Student: The target is a gamma-glutamylcyclotransferase AIG2-like domain-containing protein from Cytophagales, and the binder is a nanobody. Both are numbered straight along the chain.
Target sequence: MEYLFVYGTLLSTFPENPFRLFLEKNTQFVGEAFTYGKLFLVDYYPGLIPNNHHENHKVFGEIVNFNGSLDILAYLDEYEDFNSNDISNSLYIRELKECFLLENNKSFNCHTYIYNKNVDNLKFLTNGRFILR
Starting nanobody: QVQLVESGGGLVQPGGSLRLSCAASGFIFDTYMLSWVRQAPGEGFEWVSSITGSGIRFDGDSAKGRFTTSRDDAKNTLYLQMSNLQPEDTGVYYCATPAGPIRLAGMNSWGQGTQVTVSS
The structures are computed, and each effect described here rests on how a structure prediction model scores the interface, not on a measurement. The first design carries A96D, in CDR3. What does it do?

Tutor: Computed binding goes down sharply, so the starting nanobody remains the working design. A96 is a small side chain resting against the target's P18, on a helix. With aspartate there, the model no longer settles on a confident placement for the residue. A likely reason is that a charged group is a poor match for the nonpolar proline that alanine was covering.

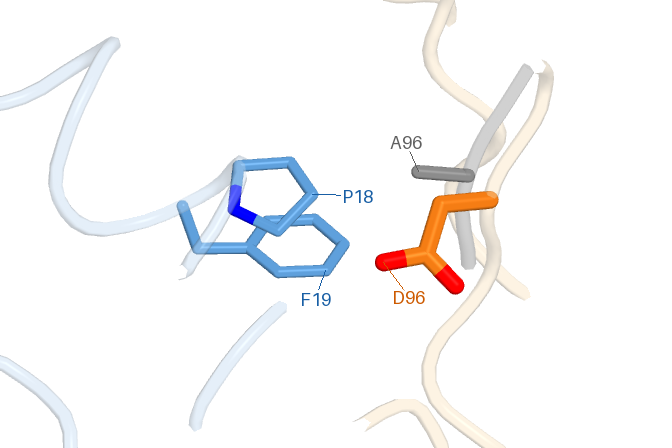
Close-up of A96D beside the target's P18 and F19, with the old side chain in gray, the new one in orange and the target's residues in blue. These views use one predicted model apiece and draw its polar contacts as dashes; the discussion ignores those that don't recur across predictions.

Student: G53S is in CDR2. How does that mutation fare?

Tutor: It is superior by the score, and G53S becomes part of the working design. Before the change, the backbone of G53 hydrogen-bonds to E78 on a target helix. S53 keeps that bond, and its side chain adds another to the same glutamate. Elsewhere, the binder's S35 now packs against F19. Glycine has no side chain to offer, so the extra polar contact with E78 probably accounts for at least part of the gain.

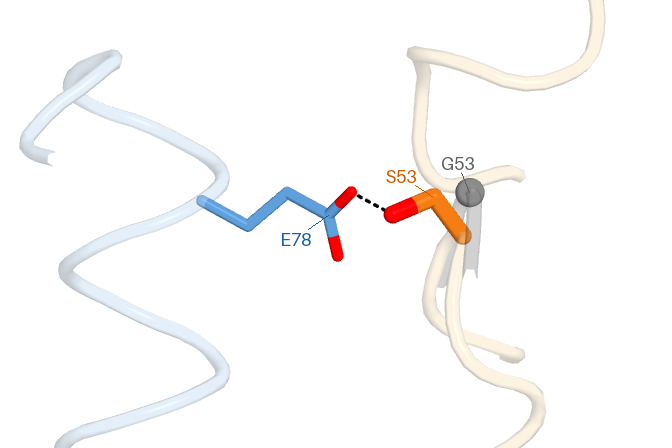
Close-up of G53S and the target's E78.

Student: Now three mutations together: S50Q in CDR2, plus L104M and N108Q in CDR3.

Tutor: The modelled interaction gets much weaker, and the working design is unchanged. Position 50 actually gains contacts. S50 packs only on Y75, while Q50 touches F19 and Y75, hydrogen-bonds to Y75, and reaches the backbone of P18 with its side chain. The visible loss is at position 108, where N108 had a hydrogen bond to N17 and packing on F19, and Q108 holds neither steadily. Position 104 has no steady contact either way. The whole binder also shifts, perhaps because the longer glutamines don't fit the old arrangement, but the trio can't be pulled apart.

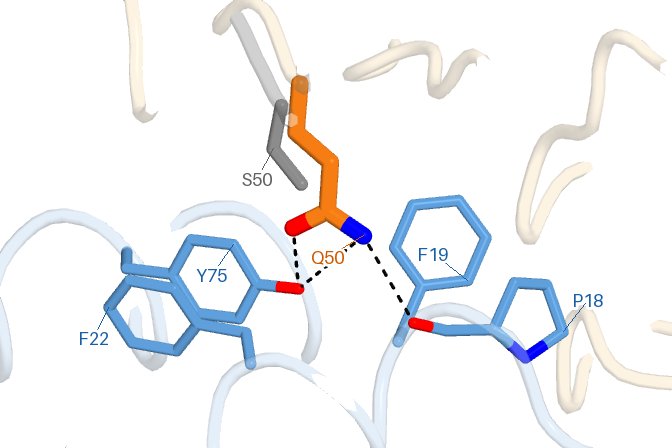
Close-up of S50Q with the target's P18, F19, F22 and Y75.

Student: What about S35T in CDR1 with S50N and I56P in CDR2?

Tutor: This one is inferior by the score, so it is set aside. The contacts don't explain why. T35 keeps F19 and adds P18, N50 keeps its packing on Y75 and adds a hydrogen bond to it, and position 56 has no steady contact before or after. V37 also gains L21. The one recorded loss is remote from the mutations: I102, in CDR3, no longer packs on Y44. Which of the three does the harm is unknown.

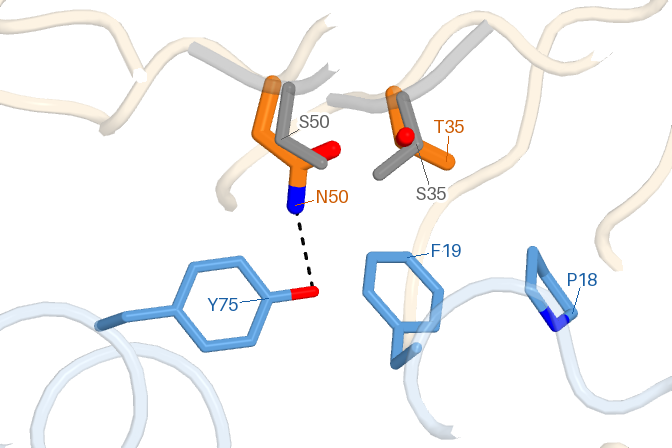
Close-up of S35T and S50N near the target's P18, F19 and Y75.

Student: The following design combines Y32E in CDR1, F58V in CDR2 and G106D in CDR3.

Tutor: Computed binding drops a long way, and the working design stays put. F58 is a broad contact, lying against F22, D71 and Y75. V58 keeps only F22, plausibly because valine is smaller and lacks the aromatic ring. The other two changes are at the margins: residue 32 only grazes E78 in either form, and G106 loses a faint touch on L132. I102 also comes away from Y44. The shrinkage at 58 is the clearest loss, though no variant here isolates it.

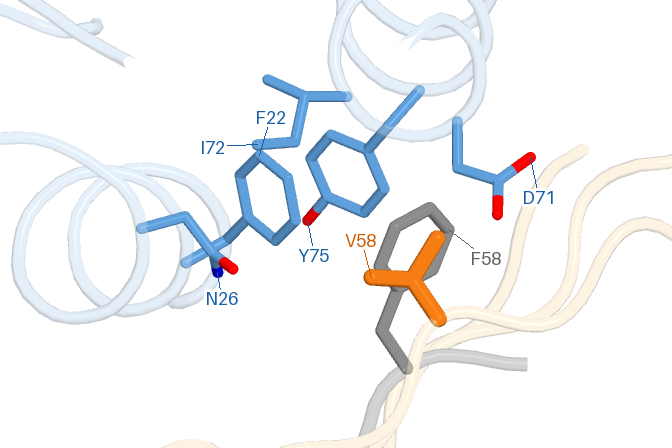
Close-up of F58V with the target's F22, N26, D71, I72 and Y75.

Student: And if position 58 gets larger instead, with F58W alongside I102E in CDR3?

Tutor: That is far inferior by the score, and it isn't carried forward. W58 keeps F22, D71 and Y75 and spreads onto N26 and I72, so contact at 58 grows. At 102, isoleucine's packing on Y44 gives way to a light touch on Y44 and D43. Glutamate and D43 are both negatively charged, which may count against the pair, but the tryptophan can't be cleared of blame.

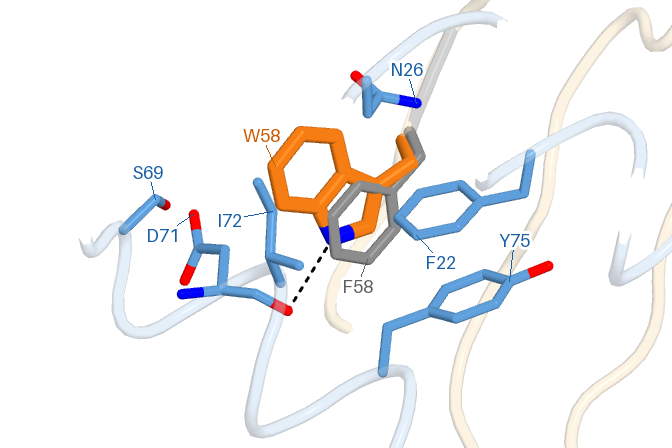
Close-up of F58W with the target's F22, N26, S69, D71, I72 and Y75.

Student: Position 102 comes up again, this time as I102R, together with N108V, also in CDR3.

Tutor: The modelled interaction gets stronger, and both mutations join G53S in the working design. R102 gives up the firm packing on Y44 for light touches on Y44, Y45, Y79, E80 and D81. V108 loses asparagine's hydrogen bond to N17 but packs on both P18 and F19. In CDR2, I56 now packs on D71 and F58 reaches I72. Arginine's positive charge near E80 and D81 is a plausible help, though the two mutations arrive together and the credit can't be divided.

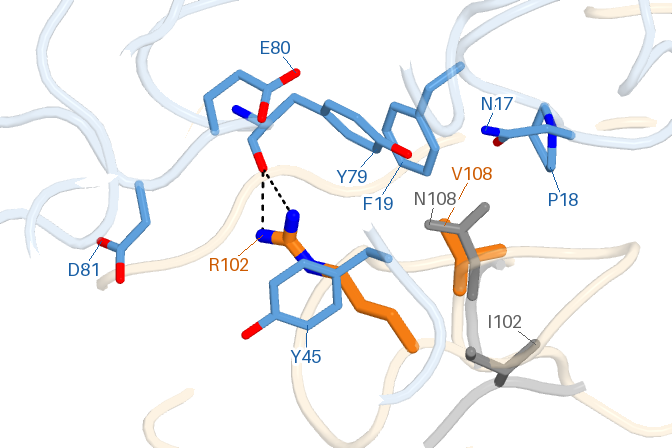
I102R and N108V near the target's N17, P18, F19, Y45, Y79, E80 and D81, with the old binder laid onto the new pose.

Student: A99K is a single mutation in CDR3. What happens?

Tutor: It is inferior by the score, so alanine stays at 99. Neither residue makes a steady contact with the target, so nothing at the site itself explains the drop. What changes is in CDR2, where I56 loses D71 and F58 loses I72. How a lysine at 99 would lead to that isn't evident from the contacts.

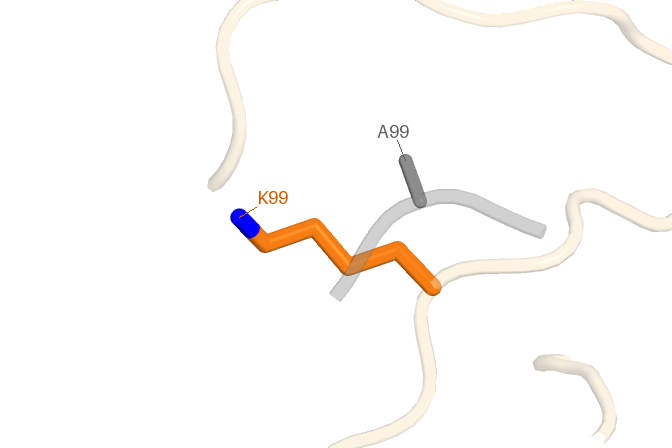
Close-up of A99K, where no target residue is close enough to be drawn.

Student: Next are P98T and M107V, both in CDR3.

Tutor: Computed binding falls heavily, and the working design doesn't change. T98 still packs on F19 and Y79, just as P98 does. M107 packs on T9 and F14, and V107 makes no steady contact, perhaps because its side chain is shorter. S50 also loses a hydrogen bond to Y75. The lost contacts point towards position 107, but the proline was replaced at the same time, so that remains a suspicion.

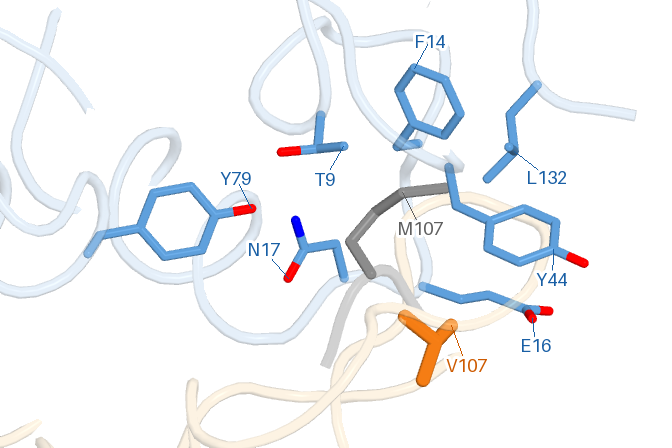
Close-up of M107V with the target's T9, F14, E16, N17, Y44, Y79 and L132.

Student: I56R puts a positive charge in CDR2, close to D71. Does the score respond?

Tutor: It does, downwards: the predicted interaction weakens, and I56 is kept. R56 still packs on D71 and forms a salt bridge with it, while the binder's D61 pairs with K25. The only listed loss is F58's packing on I72. On contacts alone this looks like an improvement, so they don't explain the result. A new salt bridge is evidently no guarantee of a better score.

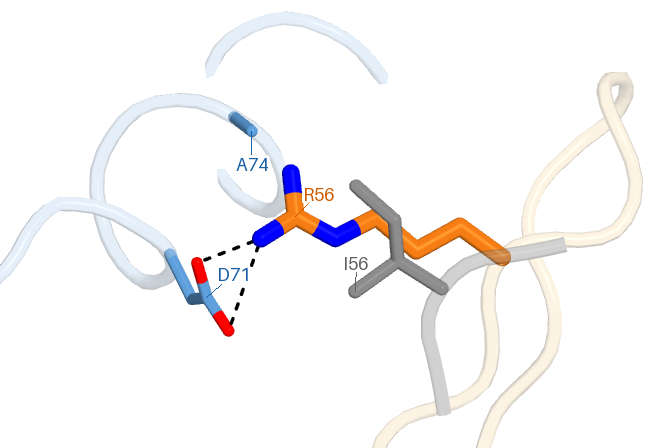
Close-up of I56R with the target's D71 and A74.

Student: F58Y alone keeps the aromatic ring and adds a hydroxyl. What is its effect?

Tutor: Computed binding is essentially level, so the working design still has F58. Y58 keeps F22 and Y75, adds L70, and its side chain hydrogen-bonds to the backbone of D71. Against that, it no longer packs on D71 or I72, and I56 loses D71. R103 picks up Y44. The gains and losses may simply offset each other.

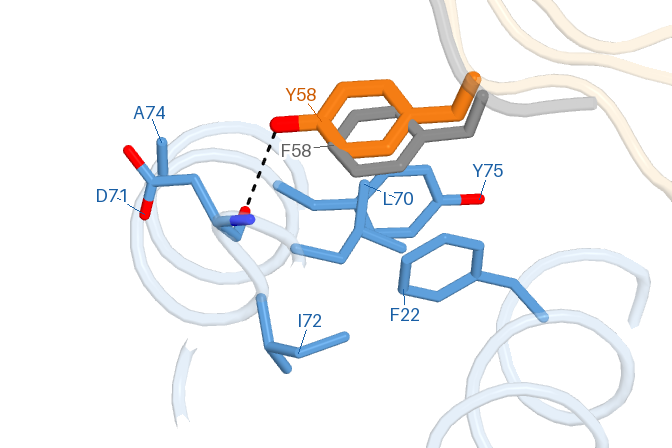
Close-up of F58Y with the target's F22, L70, D71, I72, A74 and Y75.

Student: F58Y returns here with T52L, also in CDR2, and M107K in CDR3.

Tutor: The trio is superior by the score, and all three mutations enter the working design. T52 only skims Y75 and E78, whereas L52 packs on both and on A74. Y58 again hydrogen-bonds to D71's backbone, this time while packing on D71, F22, L70 and Y75. K107 loses methionine's packing on T9 and F14, and I56 loses D71. Since F58Y alone was level, the gain needs T52L, M107K or the combination. Leucine's larger nonpolar surface is a reasonable candidate, but it was never tried alone.

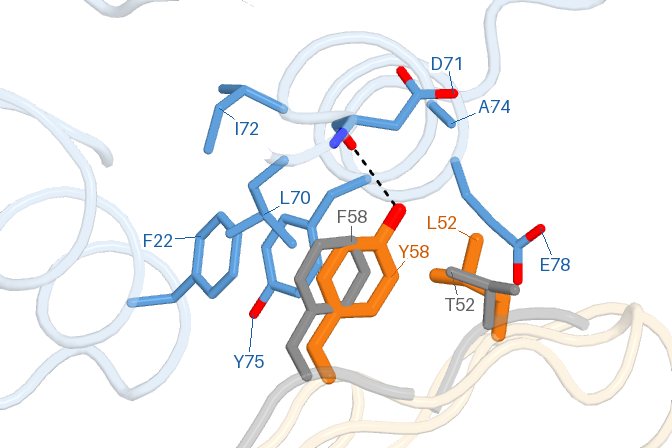
Close-up of F58Y and T52L with the target's F22, L70, D71, I72, A74, Y75 and E78.

Student: From there, S53D and Y58S in CDR2 are joined by G106I in CDR3.

Tutor: The modelled interaction becomes much weaker, and the working design holds. None of the three new residues is placed with confidence, so their contacts can't be read. What was at stake is clearer: S53's two hydrogen bonds to E78, and Y58's broad contact with F22, L70, D71 and Y75. G106 merely brushed Y44 and Y45. Aspartate facing E78 would set like charges against each other, which may contribute, but the mutations aren't separated.

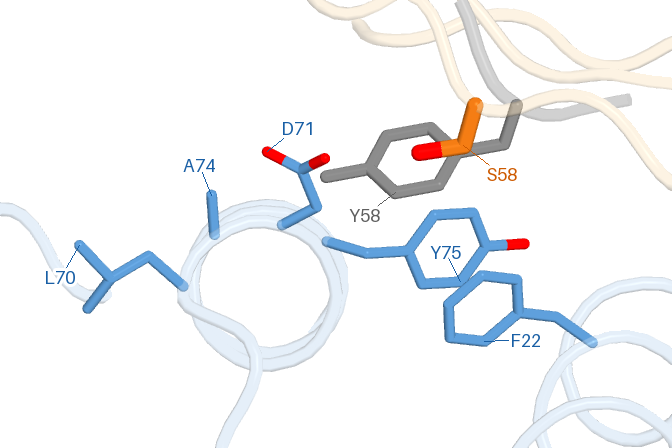
Close-up of Y58S with the target's F22, L70, D71, A74 and Y75.

Student: Two CDR2 mutations now, S50N and S53L.

Tutor: This pair is far inferior by the score and is dropped. N50 matches S50, with both packing on Y75 and hydrogen-bonding to it. L53 keeps the backbone hydrogen bond to E78 and packs on that residue, but the side-chain hydrogen bond is gone, as expected for a nonpolar side chain. Y58 also loses L70. The contacts lean towards position 53 as the weak point, without proving it.

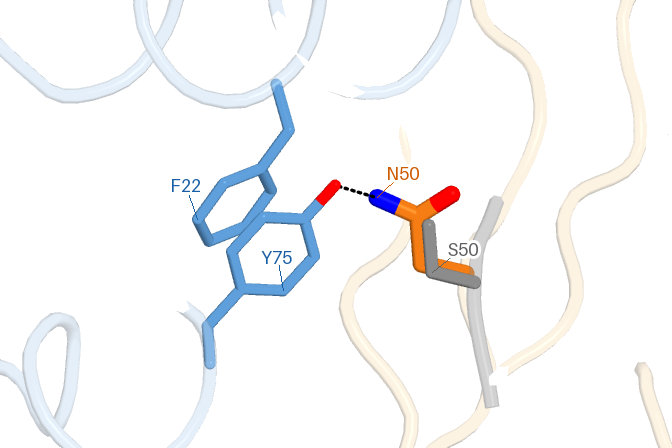
Close-up of S50N with the target's F22 and Y75.

Student: What do Y32P and S35Y in CDR1 do, combined with S50I in CDR2?

Tutor: Computed binding goes down by a large margin, leaving the working design as it was. The model places none of the three confidently. Previously Y32 grazed E78, S35 packed on F19, and S50 both packed on and hydrogen-bonded to Y75. Tyrosine is far bulkier than serine, so crowding at 35 is one possible cause among several.

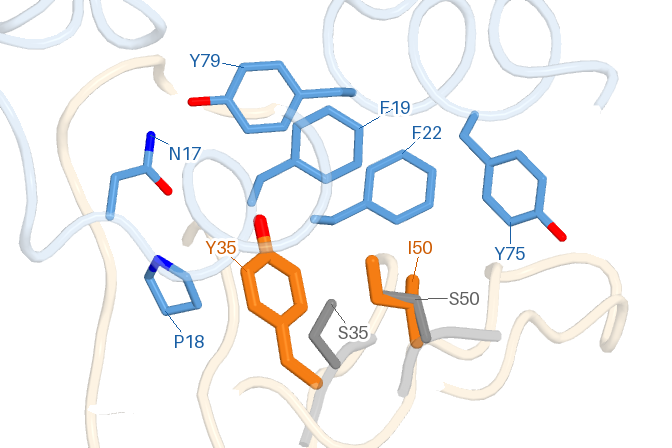
Close-up of S35Y and S50I with the target's N17, P18, F19, F22, Y75 and Y79.

Student: And Y32F in CDR1, S50K in CDR2 and R103K in CDR3?

Tutor: Again the score is far inferior, and nothing is carried forward. No confident placement emerges for any of the three. Y32 and R103 made only faint contacts, with E78 and Y44, so S50's packing and hydrogen bond at Y75 are the most substantial contacts at risk. A long, charged lysine may suit that spot badly, though the group can't be untangled.

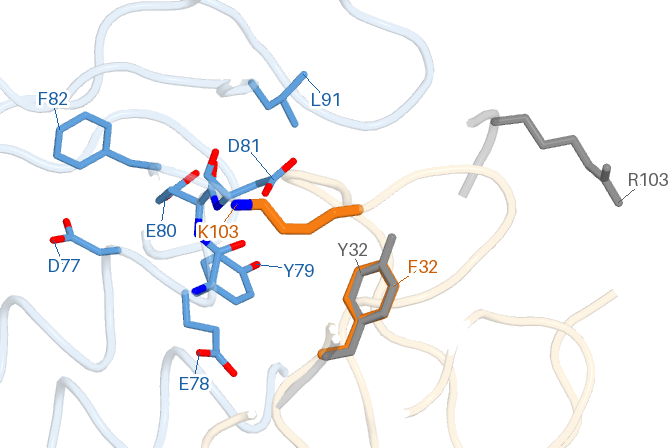
Close-up of R103K and Y32F near the target's D77, E78, Y79, E80, D81, F82 and L91, with the variant laid onto the earlier design's pose.

Student: L104V and G106P are both in CDR3. How do they score?

Tutor: About even with the working design, which therefore stays. L104 packs on Y44 and the shorter V104 makes no steady contact, while P106 packs on T9 where G106 only brushed Y44 and Y45. One contact may be making up for the other.

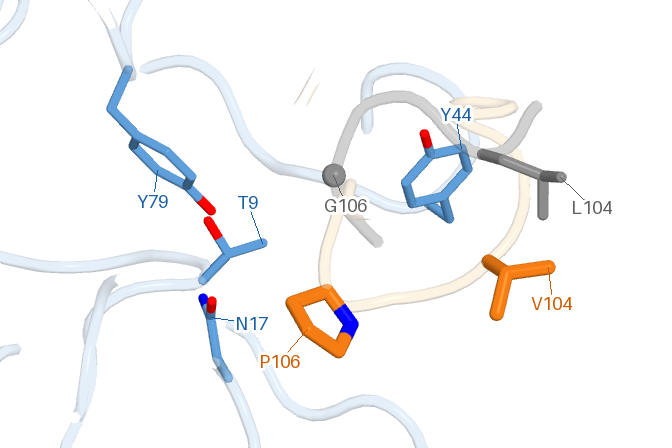
L104V and G106P near the target's T9, N17, Y44 and Y79, with the old binder laid onto the new pose.

Student: Which design is the best overall, then?

Tutor: The one carrying T52L, G53S, F58Y, I102R, M107K and N108V. It is far superior to the start by the score, and its predicted interface is confident.
Final nanobody: QVQLVESGGGLVQPGGSLRLSCAASGFIFDTYMLSWVRQAPGEGFEWVSSILSSGIRYDGDSAKGRFTTSRDDAKNTLYLQMSNLQPEDTGVYYCATPAGPRRLAGKVSWGQGTQVTVSS

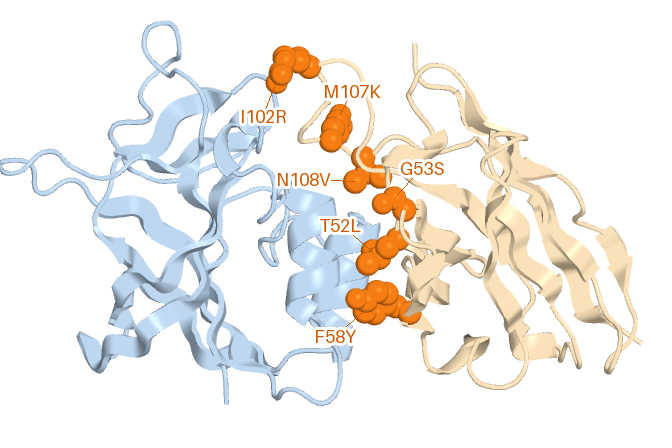
The whole final complex, with the target in pale blue, the binder in pale orange and the side chains that differ from the start as orange spheres.

Student: So what does this target want from a binder?

Tutor: The predictions favor a mostly nonpolar and aromatic surface with a few well-placed polar contacts. Around P18 and F19, they favor small or nonpolar side chains: A96, where aspartate alone is costly, and V108, though its gain came with I102R. M33, V37 and W110 also pack in this area but were never varied.

Around Y75 and E78, serine at 53 has the firmest support, since it beat glycine alone; aspartate and leucine there appear only in losing groups. L52 adds nonpolar contact, its benefit unseparated from M107K. S50 is best left alone, as glutamine, asparagine, isoleucine and lysine all came in losing combinations, though none was tested singly.

Position 58 wants an aromatic ring that covers F22 and Y75. Phenylalanine and tyrosine score alike, while valine, serine and even tryptophan occur only in losing groups, so bigger isn't clearly better. At 102, near acidic E80 and D81, arginine appears in a winning pair and glutamate in a losing one.

The things to avoid are a charge against P18, lysine at 99, and arginine at 56 despite its salt bridge. Those last two are also a caution: contact lists alone don't always foretell the score.